The target was a DUF2867 domain-containing protein from Odoribacteraceae.

Target sequence: MMKQERHNSNLINRYLPADYQDSFRVEISTEEAITPEEFLDMAFNQSPGWVNWLFKLRDVLVKPLGLDSGPRLIDSIQEKDANEIIFGIPDKHLSFHASLWCGKWEAGRQILEITTVVKYNNWLGRCYFFVVEPFHRILMKATLKRIAKKRGKK

Starting minibinder sequence: DEKERIKRLIKFFIREMIEALYQFFIYVIDENDDDDDDDDDDEDFDEDLEIVHRFLDFLIELDNDEDDFDDDRMIIAFMMMLSIMMFAIL

Predicted starting complex, target first:
């Protein structure tokens, strides 16, 4: 009985252990296997306009305060293979890494999974992620539902 | 003078974040309550949504309190808004 999945060989395992870890998955019905690059495109390039507006607001608001405008996640691809893409934002306050993993396509069904691992580098990073955490979980779940709805149309 | 500029800037940020949070809730409600499978019992999602809703209520309270400026509450709100804007990602 093979209960151990491909998690032990996933690229995201290179960033464990972590101070915070979550994962969200959805099973979709699709006629063709979804690649990690397609998963990335659906997740980021089709984001609602309010998310893009938040990033623009961040850039406008933090410059006068002298705070650093961090890089966008989509520009921070660290690793990828045929089944997984890893994004990373190493920062002096916390290290954030996320995985877009595409399971094996079988009989018109496929699992898509987002895994997040965070290491706190200091107390300020811990406080930042404490505030961000509920937004992050809501957005990840909403993104997966949107992708499943769009691709599960048939 | 400098204090007044900072207060107006923070007030502007509060109003902009309130609007962004309204758009966020509209988007999330549309995605969460449509005609999908009828097996969507996710209490963790509801708890997270309630936390975000409480933050919105906190900002609305600060925006309505024009004459009683509480520096500590304004600083907390500003730091939370900065955290969200710097780390809000998919």
């Amino acid at each position: 009985m093979m209960k151990q999945e491909r998690h032990n060989s996933n690229l995201i395992n290179r960033y464990l252990p972590a101070d915070y870890q979550d994962s969200f998955r959805v099973e979709i019905s699709t006629e063709e296997a979804i690649t990690p690059e397609e998963f990335l495109d659906m997740a980021f390039n089709q984001s609602p306009g309010w998310v893009n507006w938040l990033f623009k607001l961040r850039d406008v608001l933090v410059k006068p305060l002298g705070l650093d405008s961090g890089p966008r996640l989509i520009d921070s691809i660290q690793e990828k293979d045929a089944n997984e893409i890893i994004f990373g934002i190493p920062d002096k306050h916390l290290s954030f890494h996320a995985s877009l993993w595409c399971g094996k396509w079988e009989a018109g069904r496929q699992i898509l999974e987002i895994t997040t691992v965070v290491k706190y580098n200091n107390w300020l990073g811990r406080c930042y992620f404490f505030v961000v955490e509920p937004f992050h979980r809501i957005l990840m779940k909403a993104t997966l539902k949107r992708i499943a709805k769009k691709r599960g149309k048939k | 003078d400098e204090k007044e500029r900072i207060k107006r800037l923070i007030k502007f940020f509060i109003r902009e974040m309130i609007e962004a949070l309204y758009q966020f809730f509209i988007y999330v409600i549309d995605e969460n309550d449509d005609d999908d499978d009828d097996d969507d019992d996710d209490e963790d999602f509801d708890e997270d949504l309630e936390i975000v809703h409480r933050f919105l209520d906190f900002l609305i309270e600060l925006d309505n309190d024009e004459d009683d400026f509480d520096d500590d509450r304004m600083i907390i709100a500003f730091m939370m808004m900065l955290s969200i804007m710097m780390f809000a990602i998919l």

All structures and binding effects described here were computed rather than measured and, however plausible, remain predictions.

Design 1 made the changes M86T and I89Y in the starting binder, which served as the first template, and predicted binding weakened. Binder M86 had rested against target R58, and binder I89 against target L73 and F96. The variant could not be placed reliably on the target, and the effects of the two changes could not be separated.

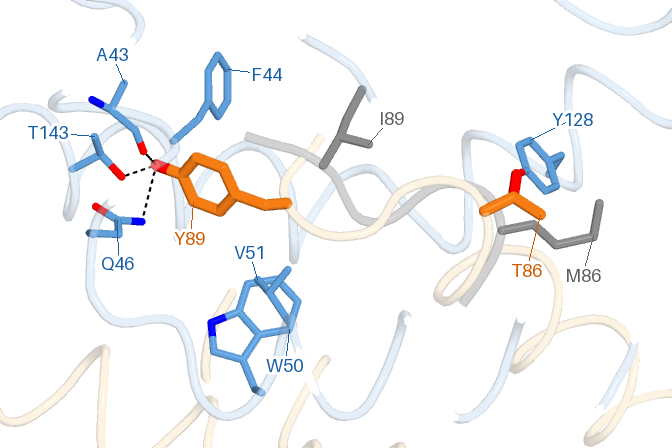
I89Y and M86T near target F44, W50, V51 and Y128, with old side chains in gray, new ones in orange and target residues in blue. These views use one predicted model apiece and draw its polar contacts as dashes; a bond that most other predictions lack is treated as absent in the text.

With Y27R in design 2, predicted binding went down sharply. Binder Y27 had lain against target P48 and W50 and hydrogen-bonded to R146. No dependable complex emerged, but arginine would remove an aromatic face and bring a positive charge near target R146, either of which could explain the loss.

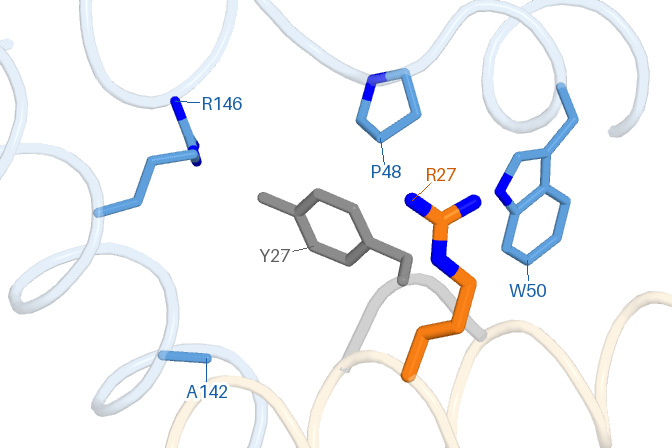
Y27R with target P48, W50, A142 and R146.

After E31Q, design 3 was predicted to hold the target about as tightly as the template did. Glutamine leaned on target R146 just as glutamate had, and binder F78 picked up target L61. The negative charge at position 31 appeared dispensable. The template was kept.

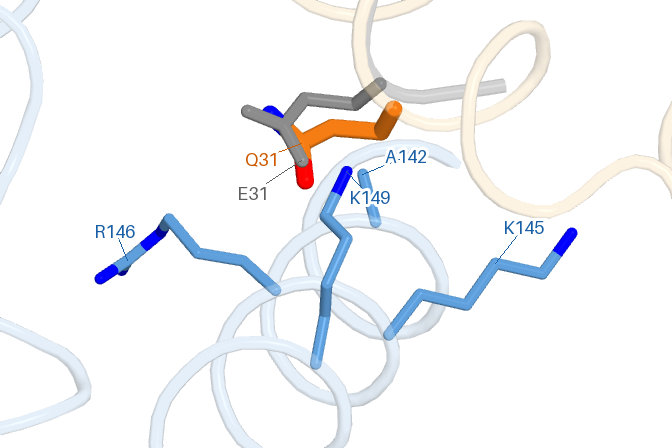
E31Q with target A142, K145, R146 and K149.

The predicted effect of A20D in design 4 was strongly unfavorable. Binder A20, in the first helix, had sat against target W53 and L54. The variant's pose was uncertain, but burying a carboxylate against these nonpolar side chains would probably carry a heavy desolvation cost.

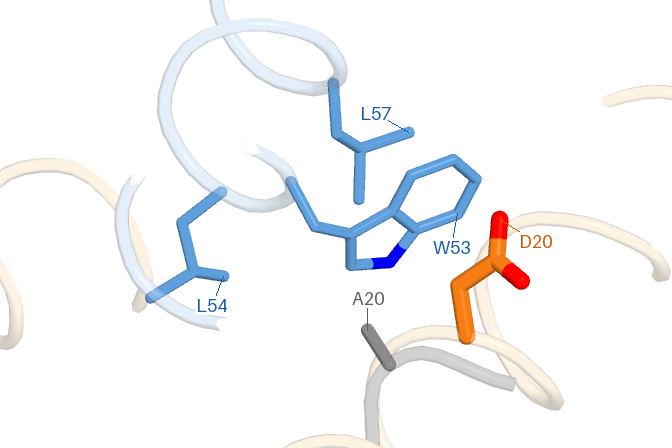
A20D with target W53, L54 and L57.

Design 5 carried D34Q, and predicted binding was essentially unchanged from the template. The salt bridge from binder loop residue D34 to target K149 disappeared, as did that from binder D42 to target K141, and Q34 found no stable partner. These ion pairs seemed to add little, perhaps because water competes well for exposed charges.

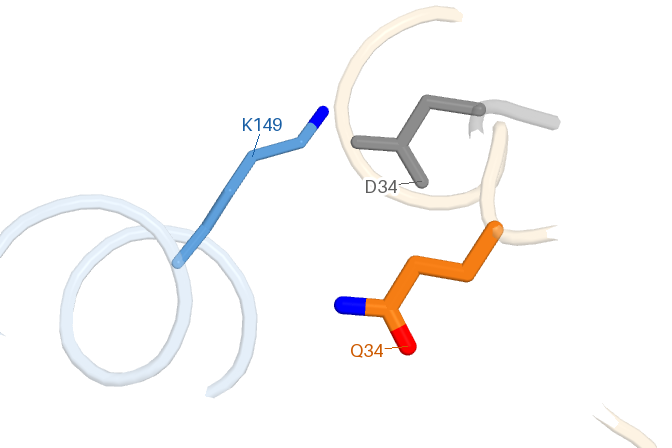
D34Q with target K149.

When E31I and L49N were combined in design 6, predicted binding fell steeply. Binder E31 had touched target R146, and L49, in the second helix, had touched target I138. No reliable pose was obtained. A polar amide might suit the I138 surface poorly, but neither change was tested alone.

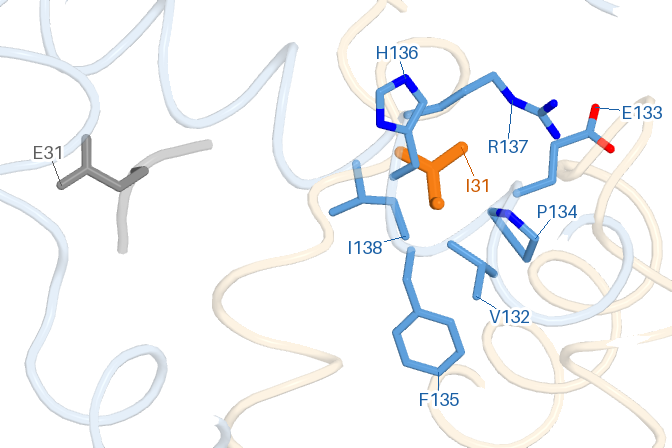
E31I, with the variant overlaid on the earlier design's pose and target residues V132 to I138 drawn.

After N32D, L82S, S83D and I89Y, design 7 was expected to grip the target far more loosely than the template did. Binder N32 had hydrogen-bonded to target K145, S83 had contacted target Y128 and V131, and I89 had contacted target L73 and F96; binder L82 had no persistent partner on the target. Placing a charge beside V131 was one possible cost, though the new complex was too uncertain to locate the cause.

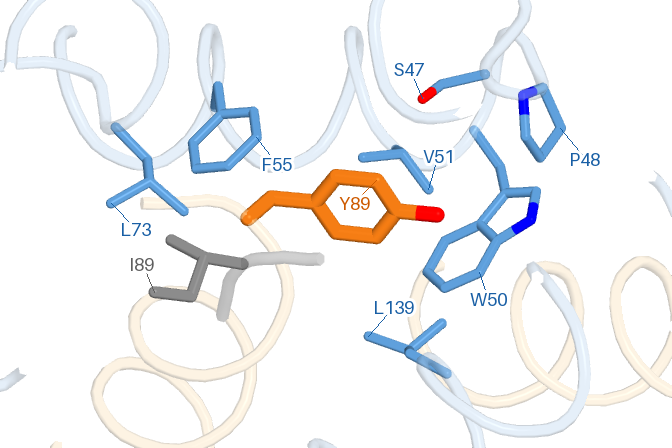
I89Y, with the variant overlaid on the earlier design's pose, near target W50, V51, F55 and L73.

In design 8, L9A, L49I, F78Q and L90F were together unfavorable for predicted binding. Binder L49 and L90 had met target I138 and L139, respectively, whereas binder L9 and F78 had no lasting target contact. Trimming nonpolar residues might have disturbed the binder's own fold, but without a trustworthy pose the contacts offered no explanation.

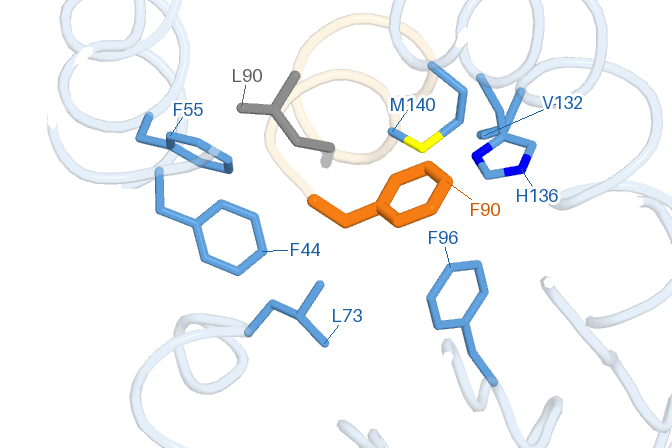
L90F, with the variant overlaid on the earlier design's pose, near target F44, L73, F96 and M140.

Design 9 introduced F13L and D48V, and predicted binding was greatly weakened. Binder F13 had covered target L61, while binder D48 had lain along target P134, R137 and I138 and formed a salt bridge with R137. The variant had no well-defined pose. The smaller side chain at 13, the lost charge at 48, or both could have been responsible.

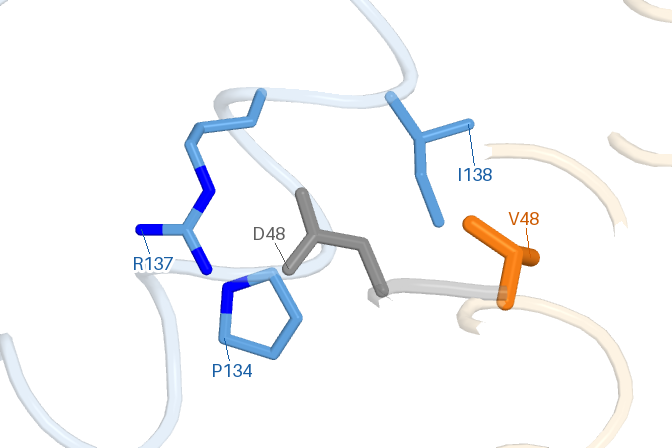
D48V, with the variant overlaid on the earlier design's pose, beside target P134, R137 and I138.

With A20V and L90W in design 10, predicted binding went up. Binder V20 kept the contact with target W53, though not with L54. At the binder's C-terminus, leucine had touched target L139, whereas tryptophan reached target F44 and M140; binder F78 also met target L61. The large indole plausibly filled a nonpolar recess, although its contribution was not isolated from that of valine. This design became the template.

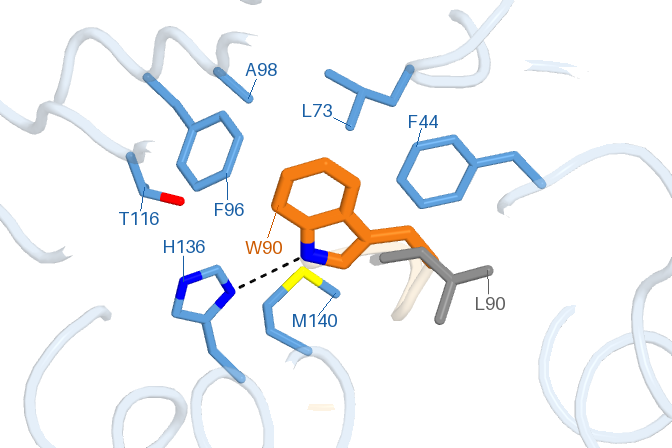
L90W with target F44, L73, F96 and M140.

After L49V, M80I, F87R and A88M, design 11 was predicted to hold on much more loosely than the new template. Binder V49 and I80 preserved the contacts with target I138 and V131. Binder F87 had nestled among target F96, Y128, F129 and V132; of these, arginine retained only Y128, including the backbone hydrogen bond, and it added a salt bridge to target D91. Binder M88 reached target W50 and L139 in place of alanine's contact with F55, and binder W90 lost target M140. An ion pair may have been a poor exchange for aromatic packing at 87, but the other changes could have contributed.

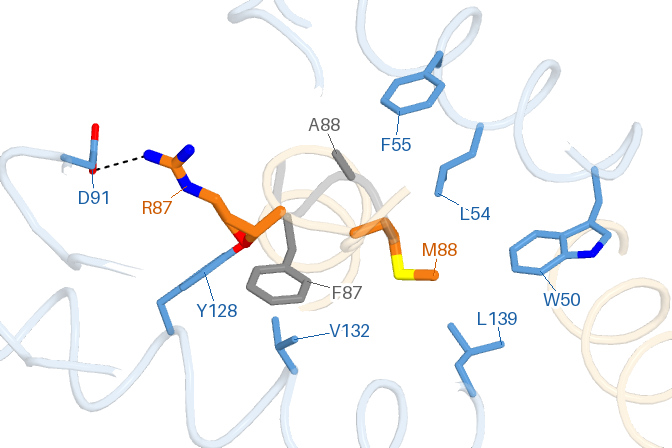
F87R and A88M with target W50, F55, D91, Y128, V132 and L139.

The single change F24M in design 12 was favorable for predicted binding. Methionine kept phenylalanine's contacts with target W50, F135 and L139 and gave up I138. Nearby, binder V20 gained target L54, and binder Y27 gained target R146 and a hydrogen bond to T143. Binder D48 and L49 lost target I138, and binder F87 lost target F96. The slimmer, flexible side chain may have let the first helix settle more comfortably, suggesting that fit mattered more than bulk here. F24M was carried forward.

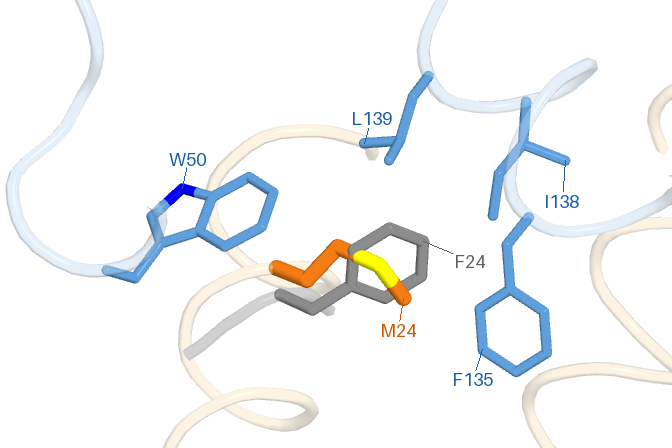
F24M with target W50, F135, I138 and L139.

Design 13 added A88F, and predicted binding improved over the template. Alanine, in the binder's C-terminal loop, had only grazed target L54 and F55. Phenylalanine engaged both, along with target W50, V51 and L139, and the backbone of binder W90 formed a hydrogen bond with that of target L73. The ring apparently occupied hydrophobic space that a methyl group had left empty. This design became the template.

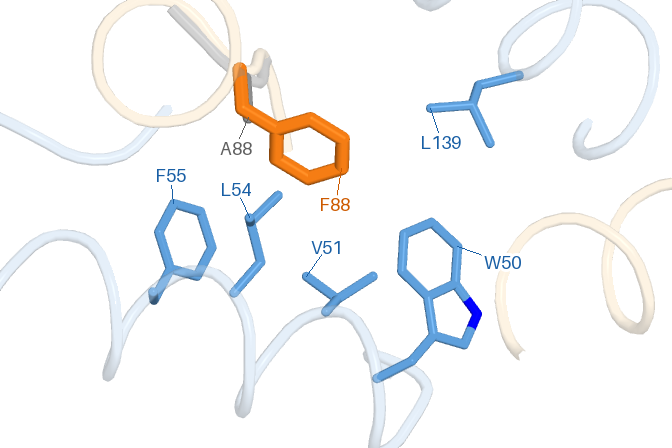
A88F with target W50, V51, L54, F55 and L139.

When Y27W, E31Q, F88L and I89Y were made in design 14, predicted binding rose. Binder W27 retained target P48, W50, L139 and A142 but lost R146 and the hydrogen bond to T143. Binder Q31 met target A142 and R146, where glutamate in this template had no steady contact. Binder L88 still touched target L139 but otherwise left the W50 cluster for target V132, F135 and H136. Binder Y89 kept target F96 and exchanged H136 and M140 for the target's own I89, while binder W90 recovered target M140 and released F55.

The C-terminal loop thus appeared to have repacked, with no single change able to claim the gain. I89Y had also been present in designs 1 and 7, so its value may have depended on its neighbors, or been masked there by other changes. All four changes entered the template.

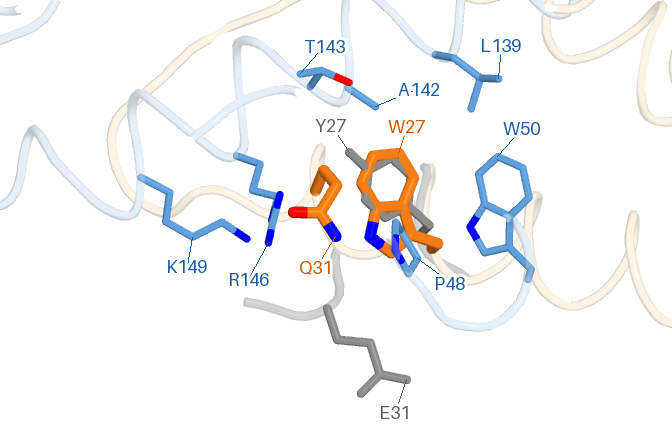
Y27W and E31Q with target P48, W50, L139, A142 and R146.

After D39Y, design 15 was expected to hold the target about as firmly as the template did. Binder loop residue D39 had formed a salt bridge with target K145, and tyrosine made no lasting contact in its place. As with D34, an ion pair from this acidic loop seemed expendable. The change was not retained.

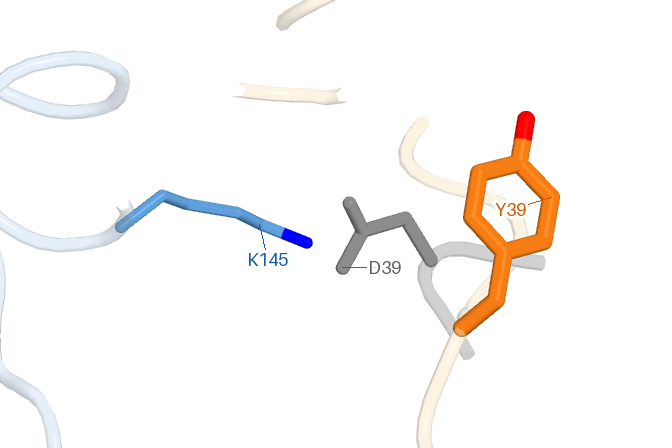
D39Y with target K145.

E19I in design 16 was neutral for predicted binding. Glutamate had touched target W53, whereas isoleucine had no consistent partner; elsewhere, binder W90 regained target F55. Position 19 probably lay at the rim of the interface, where added hydrophobicity had little to bury. The template stayed as it was.

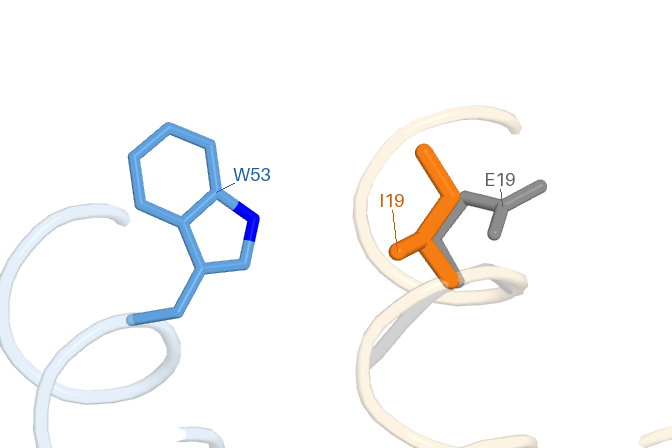
E19I with target W53.

Design 17 carried M79I, which left predicted binding about level with the template. Methionine, in the third helix, had only brushed target Y128, and isoleucine made no stable contact. Binder D35 acquired a salt bridge with target K145 without evident benefit. Position 79 appeared peripheral, and the change was not adopted.

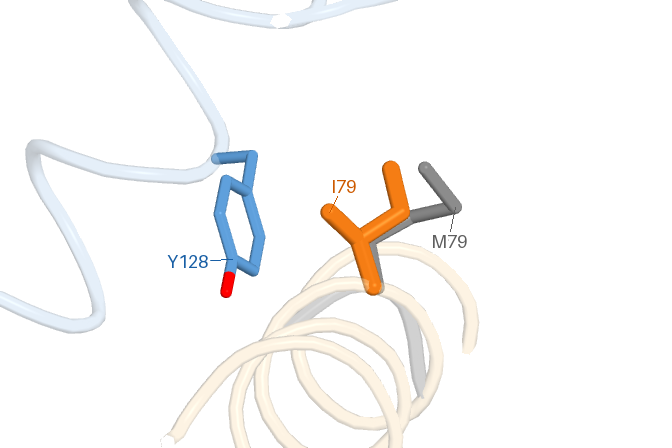
M79I with target Y128.

With Y89D in design 18, predicted binding dropped sharply. Tyrosine had lain against target I89 and F96, whereas aspartate sat against target F55 and paired with R58. Binder M86 lost target V62, and binder F87 lost target D91 and L94. New contacts elsewhere, including a salt bridge from binder D44 to target R137, did not compensate. A short, charged side chain presumably could not cover the nonpolar strand surface, and the binder's C-terminal segment shifted as a result.

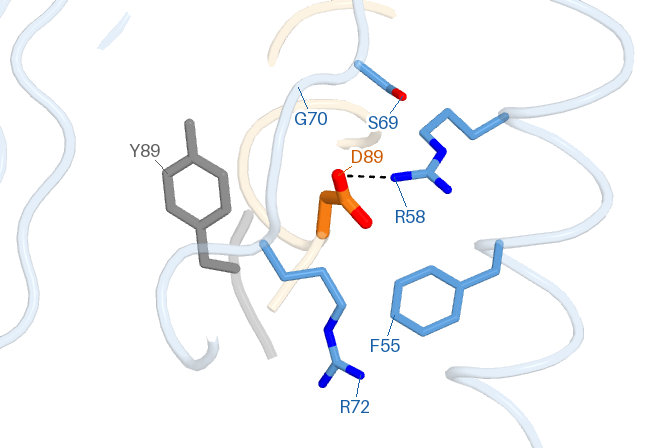
Y89D, with the old binder overlaid on the new pose, near target F55, R58 and R72.

Design 14 was the best overall, with a confidently modelled interface and much stronger predicted binding than the starting binder. It differed from the start by A20V, F24M, Y27W, E31Q, A88L, I89Y and L90W.

Final minibinder sequence: DEKERIKRLIKFFIREMIEVLYQMFIWVIDQNDDDDDDDDDDEDFDEDLEIVHRFLDFLIELDNDEDDFDDDRMIIAFMMMLSIMMFLYW

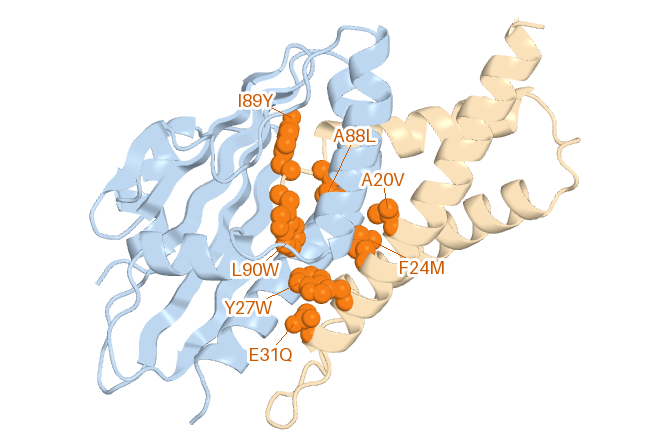
The whole final complex, with the target in pale blue, the binder in pale orange and side chains that differ from the start as orange spheres.

The predictions favored nonpolar packing from two parts of the binder. In the first helix, they favored a small nonpolar residue at 20 against target W53 and L54, flexible methionine over phenylalanine at 24 against target W50, F135 and L139, and an aromatic ring at 27 over target P48 and W50. At the C-terminus, the best model had phenylalanine at 87 beside target L94 and Y128, a sizeable hydrophobic residue at 88 beside target L139, tyrosine at 89 on target I89 and F96, and tryptophan at 90 against target F44 and M140. Several of these choices were supported only in combination. Binder F13 and D48, against target L61 and R137, were also retained, although neither was tested alone.

Binder positions 19, 31, 34, 39 and 79 tolerated at least one change, and individual salt bridges from the acidic loop appeared to count for little. The predictions argued most clearly against putting charge into the nonpolar contacts: aspartate at 20 or 89, arginine at 27 and, less certainly, arginine at 87, even where the new side chain found a salt bridge.